Target, the bacterial iron donor protein CyaY: MPRGDFADDNAFRQQVATDLRSLLDQLDEVDADELDPMLTPGTLTIRFESGATYVLSQQTPTHELWLSAELQAWHFVHEDGAWVERDTGEPMTELLGTLISKRLGEPVHLQL

Starting design, an 89-residue minibinder: SDSEIELVAAFLILDFDYFVEMDPGLSHAAKIQIIKSFEKGMKVAVKKLKGGESVSMEDLKQEALKFVDGKNKEGFEKIFAKLVKKVNQ

Here is the predicted structure of the unmutated complex.
């Protein structure tokens, strides 16, 4: 059984779809000249004006969301109602918000 | 373009990470070392690509291998071969 809150893959996919759409909507309110989010099934891609590109993608076998950003990878598990980094417990929204804020030079707050 | 280079690199990192995480024969320490080595090699490769140089999958492999501990070389090459196979599909 994969770690985290989901009883099956369908529950995982439904939560991911909901959460990625929420992140898309929040990021669409950020400066469009600096940041271009795009959602496809199970994957949120964030392109910056600089050419930097972040990919947040579902990993159904493990019930995780995986982030590639700054040519590094993070792995989030859904526990106690939140996506958290699986080794440190850092909330995904805080980690991702910090990365984006640094790129833009202005605070970005994400909430799920 | 730079954005396309970054997108391809991002997916390669996620695919490589997946193959490492699913490998039953690697210790946790070996997985971390191998993944971090690949990321370091990718950083070099991306810089070269943005500078107009051509970088093949074999070039990427050789860059990453510079960071792989000797004890992890066989494990790294096994995982990298899976990545190459997927890219060639």
């Amino acid at each position: 059984m994969p770690r985290g809150d989901f009883a099956d893959d369908n529950a995982f996919r439904q939560q991911v779809a909901t959460d990625l759409r929420s992140l898309l909507d929040q990021l669409d309110e950020v400066d469009a000249d600096e940041l271009d989010p795009m959602l496809t099934p199970g994957t949120l891609t964030i392109r910056f004006e600089s050419g930097a590109t972040y990919v947040l993608s579902q990993q159904t076998p493990t019930h995780e969301l995986w982030l590639s950003a700054e040519l590094q990878a993070w792995h989030f598990v859904h526990e106690d109602g939140a996506w958290v980094e699986r080794d440190t417990g850092e909330p995904m929204t805080e980690l991702l918000g910090t990365l984006i804020s640094k790129r833009l030079g202005e605070p970005v707050h994400l909430q799920l | 373009s730079d954005s396309e280079i970054e997108l391809v690199a991002a997916f390669l990192i996620l695919d490589f990470d997946y193959f490492v995480e699913m490998d039953p024969g690697l210790s946790h320490a070996a997985k971390i070392q191998i993944i971090k080595s690949f990321e370091k090699g990718m950083k070099v490769a991306v810089k070269k690509l943005k500078g107009g140089e051509s970088v093949s999958m074999e070039d990427l492999k050789q860059e990453a291998l510079k960071f792989v501990d000797g004890k992890n070389k066989e494990g790294f090459e096994k995982i990298f071969a899976k990545l190459v196979k997927k890219v060639n599909q």

The site is a set of target strands carrying T53, V55, W66, S68, Q72, A73 and H75, together with the loop residues L71 and R86. Binder helix 1 lies across these strands, and helix 2 meets L71 through A73. All structures are models, and every binding outcome is a prediction drawn from them, not a measurement.

The first variant combines S3D, I13E and D17E in helix 1, and predicted affinity falls sharply from the starting design. Originally, binder S3 grazes target R47, G51 and T53, I13 packs against L71, and D17 rests on W66 and H75, hydrogen-bonding to the latter. The variant has no reliable pose. A charge beside the hydrophobic L71 may be costly, but the replacements cannot be separated.

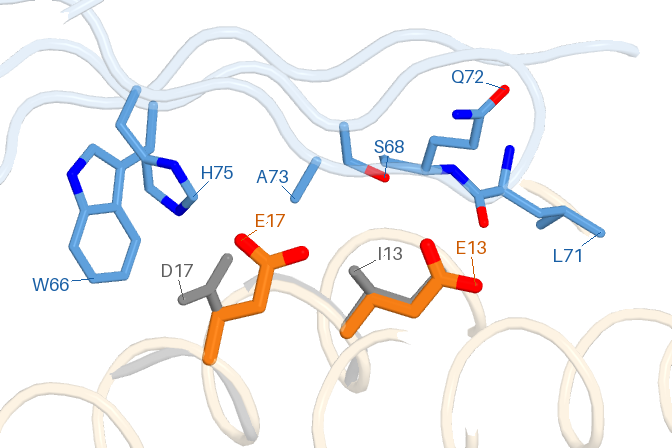
D17E and I13E overlaid on the earlier pose near target W66, L71 and H75, with old side chains gray, new ones orange and target residues blue. Throughout, dashed lines are the polar contacts of just the one model drawn; some don't hold up in repeat predictions, and the text doesn't count them.

With F11L, D17E and V46I, predicted affinity is essentially unchanged, and the starting design remains the current lead. Binder L11 makes less contact with target V55 than the phenylalanine, while I46 still covers L71. E17 keeps the hydrogen bond to H75 but loses its packing, and binder E39 loses its bond to the target's A73 backbone. Glutamate at 17 thus seems tolerable and is unlikely to explain the first variant alone.

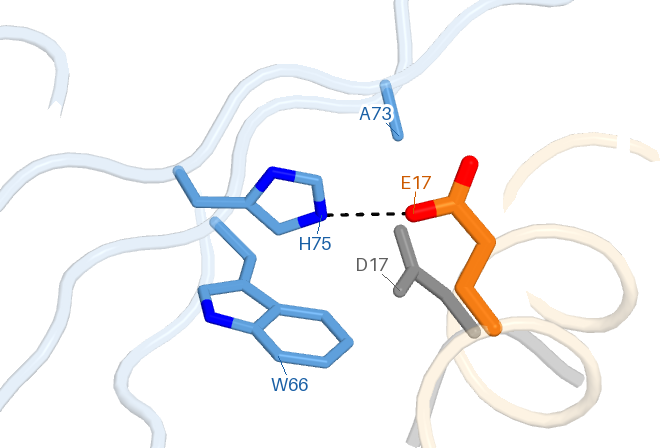
D17E beside target W66, A73 and H75.

L14M, D17T and M42G together are expected to reduce affinity greatly. Binder L14 normally sits among target V55, W66 and S68, D17 bonds to H75, and M42 brushes L71. No dependable pose emerges. Altered packing, a threonine too short to reach H75 and a helix-weakening glycine are all possible causes.

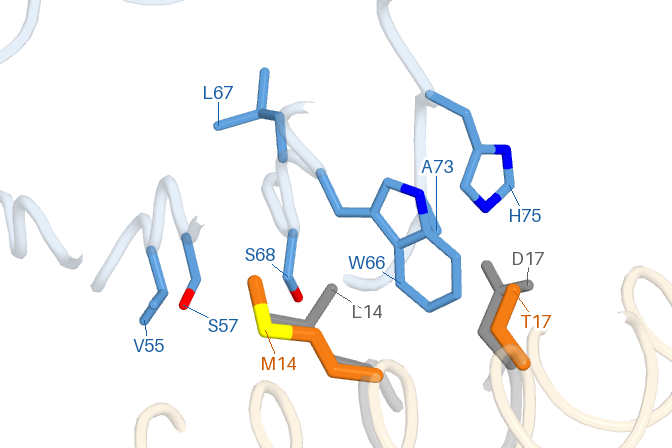
L14M and D17T near target V55, W66, S68 and H75.

I13L alone lowers predicted affinity. The binder's leucine keeps contact with target L71 and also reaches Q72 and A73, so wider contact does not ensure a better fit. The beta-branched shape of isoleucine may suit this loop better.

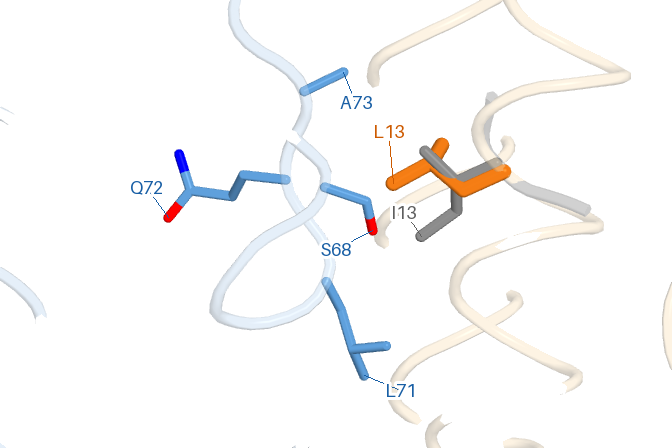
I13L beside target L71, Q72 and A73.

Predicted affinity falls steeply with D17Y. The binder's tyrosine packs against target W66, A73 and H75, but the hydrogen bond to H75 disappears, as does that from binder E39 to the A73 backbone. Since glutamate preserves the H75 bond and is tolerated, position 17 appears to need a carboxylate more than aromatic bulk.

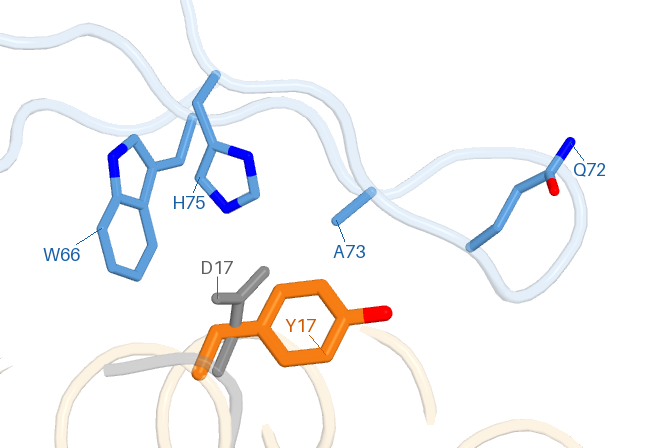
D17Y beside target W66, A73 and H75.

E39Q, in helix 2, is expected to enhance affinity, and this variant becomes the current lead. The binder's glutamate packs on target Q72 and bonds to the A73 backbone, whereas glutamine only skims L71, Q72 and A73. These contacts do not explain the gain, though a neutral amide may be cheaper to shield from water than a charge.

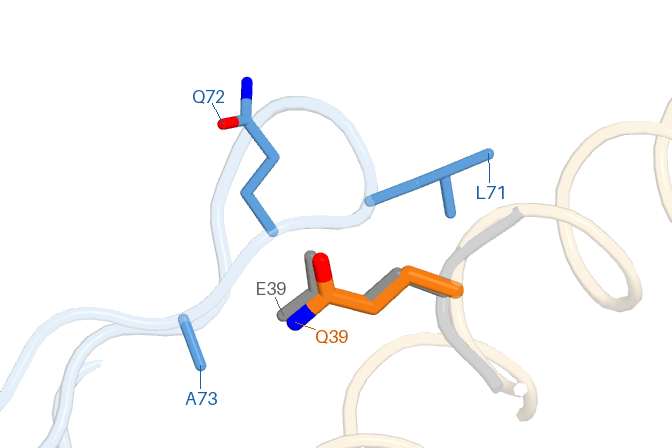
E39Q beside target L71, Q72 and A73.

When F11N and E21D are added, predicted affinity rises, and both are carried forward. Binder N11 largely gives up the phenylalanine's packing on target V55. The shorter D21 preserves the contact with W66 and the salt bridge to R86, although it lies near the like-charged E64. Neither replacement can be credited alone, but an aromatic ring at 11 appears dispensable.

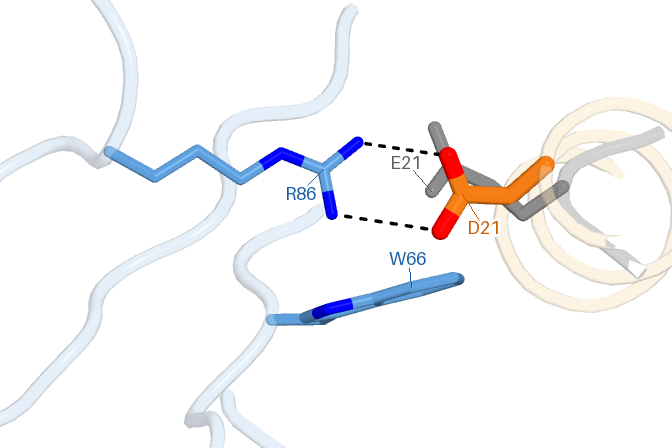
E21D beside target W66 and R86.

Q39M is expected to reduce affinity substantially. In the current lead, binder Q39 rests on target Q72. Methionine adds contact with A73, but binder V46 loses its packing on L71. With glutamine ranking above both glutamate and methionine, this position seems to prefer a polar, uncharged side chain.

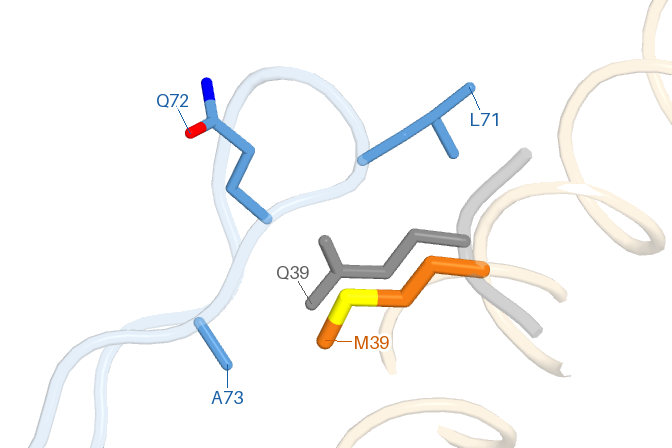
Q39M beside target L71, Q72 and A73.

K43R leaves predicted affinity about level and is not adopted at this point. Like lysine, the binder's arginine packs along target L71, and it adds a hydrogen bond to the E70 backbone. That bond may do little more than replace one with water.

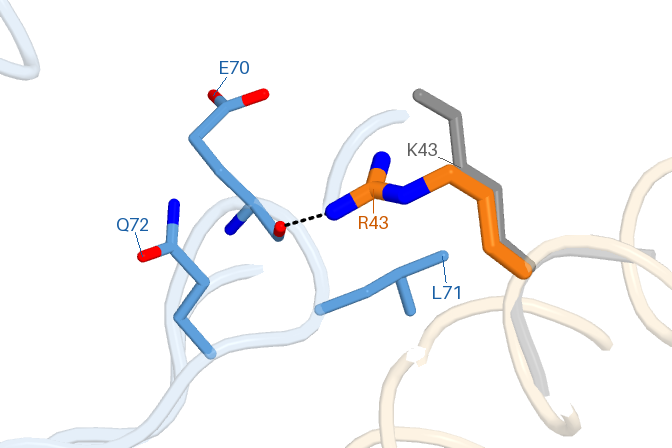
K43R beside target E70, L71 and Q72.

F67Y, in helix 3, also makes no appreciable difference to predicted affinity. Neither ring has a lasting contact with the target, so the added hydroxyl has no evident partner there. The current lead keeps F67.

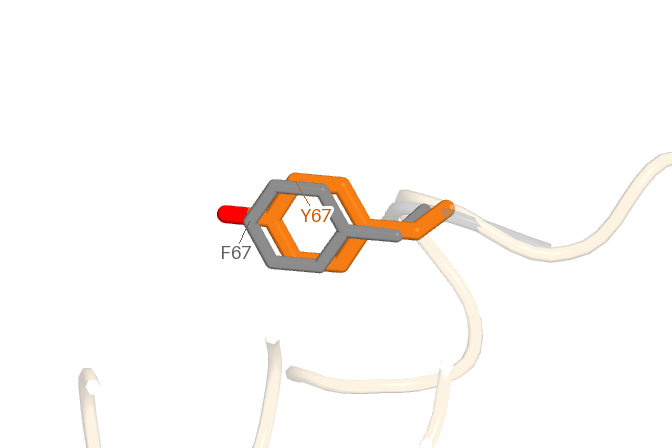
F67Y, with no target residue close enough to show.

For A10V with Y18F, predicted affinity falls sharply. Binder A10 packs on target V55, and the larger valine also meets T53, with a backbone hydrogen bond to S68. F18 stays on W66 without the tyrosine hydroxyl. Nearby, binder L7 leaves T53 while S3 and E6 settle against G51. Valine may be displacing helix 1, although a cost from Y18F cannot be excluded.

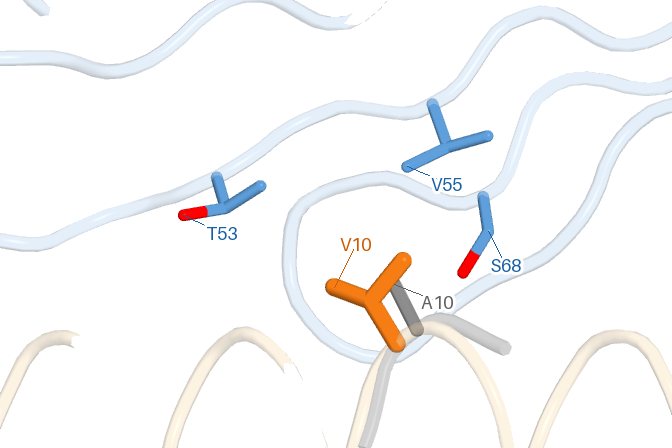
A10V beside target T53, V55 and S68.

Pairing A9L with K43R is expected to reduce affinity. Binder R43 again contacts target L71 and the E70 backbone, while position 9 only grazes L71 with either side chain. Because K43R alone is neutral, A9L is the likelier cause. New contacts from binder E6 to G51 and from the A10 backbone to S68 suggest a small shift of helix 1.

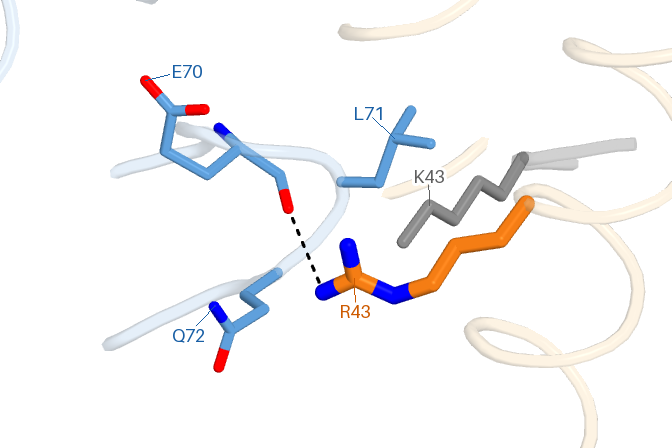
K43R near target E70, L71 and Q72.

Predicted affinity holds steady with K71E in binder helix 4. Neither side chain engages the target persistently, which probably explains the indifference to charge reversal. The replacement is not retained.

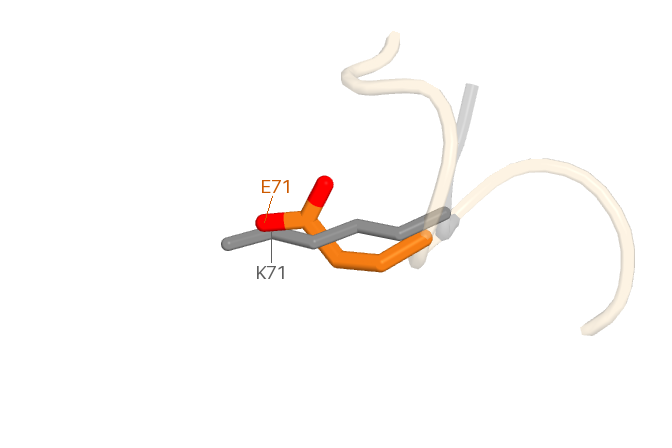
K71E, with no target residue within drawing range.

I13S and K43Y together bring a large fall in predicted affinity, and no trustworthy pose is found. In the current lead, both binder positions pack on target L71. Serine offers much less hydrophobic surface, and tyrosine puts a rigid ring in place of a flexible chain. Either could disrupt the fit around this leucine.

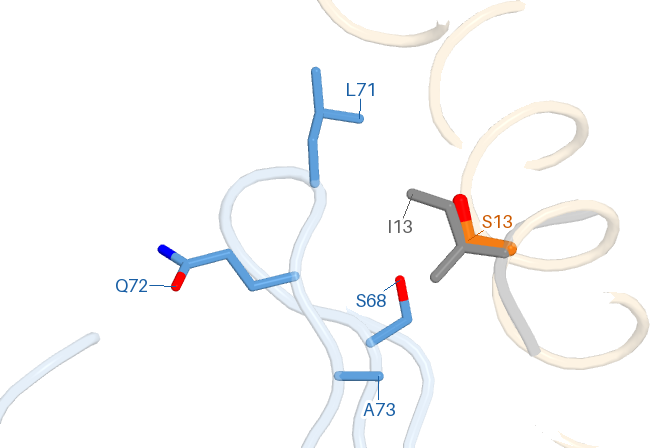
I13S overlaid on the earlier pose near target L71, Q72 and A73.

L7N with D21Q is expected to reduce affinity markedly. Binder L7 packs on target T53, whereas asparagine makes only glancing contact with T53 and R47, and binder A10 comes off V55. Q21 stays on W66 and removes the like-charge pairing with E64, but trades the R86 salt bridge for a hydrogen bond. Weaker hydrophobic packing and the lost ion pair may both contribute.

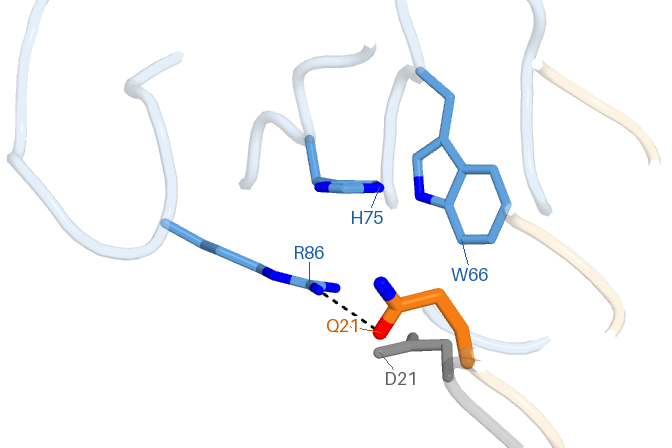
D21Q beside target W66, H75 and R86.

With I35S, K43R and K85E, predicted affinity rises, and all three enter the current lead. Binder R43 keeps the packing on target L71 and bonds to the E70 backbone, as it does in the neutral single replacement. Position 35 in helix 2 and position 85 in helix 4 have no sustained target contact before or after. The contacts therefore leave the gain unexplained, and effects on the binder's fold or overall charge are possible.

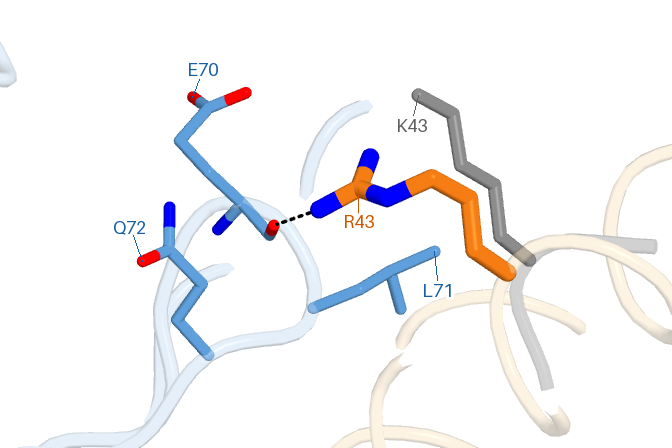
K43R next to target E70, L71 and Q72.

This variant is the best overall, carrying F11N, E21D, I35S, E39Q, K43R and K85E. Its modeled interface is confident, and its predicted affinity is far above that of the starting design.

Final design: SDSEIELVAANLILDFDYFVDMDPGLSHAAKIQISKSFQKGMRVAVKKLKGGESVSMEDLKQEALKFVDGKNKEGFEKIFAKLVEKVNQ

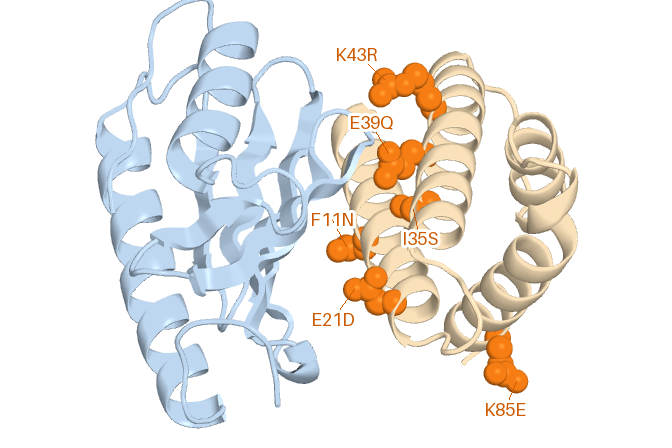
The final complex, with the target pale blue, the binder pale orange and side chains that differ from the start as orange spheres.

For this target, the predictions favor a helix 1 that lays L7 on target T53, a small A10 on V55, L14 among V55, W66 and S68, and Y18 on W66. At its start, binder S3 hydrogen-bonds to target R47 and T53, and E6 packs on A52 and T53. Further along, they favor carboxylates at binder 17 and 21, paired with target H75 and R86. Target L71 is best enclosed by isoleucine at binder 13, lysine or arginine at 43, and valine or isoleucine at 46, with a neutral glutamine at 39 against Q72.

The clearest replacements to avoid are leucine at 13, tyrosine at 17 and methionine at 39, each of which touches more of the target yet lowers predicted affinity. Combined variants also argue, less firmly, against extra bulk at 9 or 10, polar residues at 7 or 13, and loss of the charge at 21.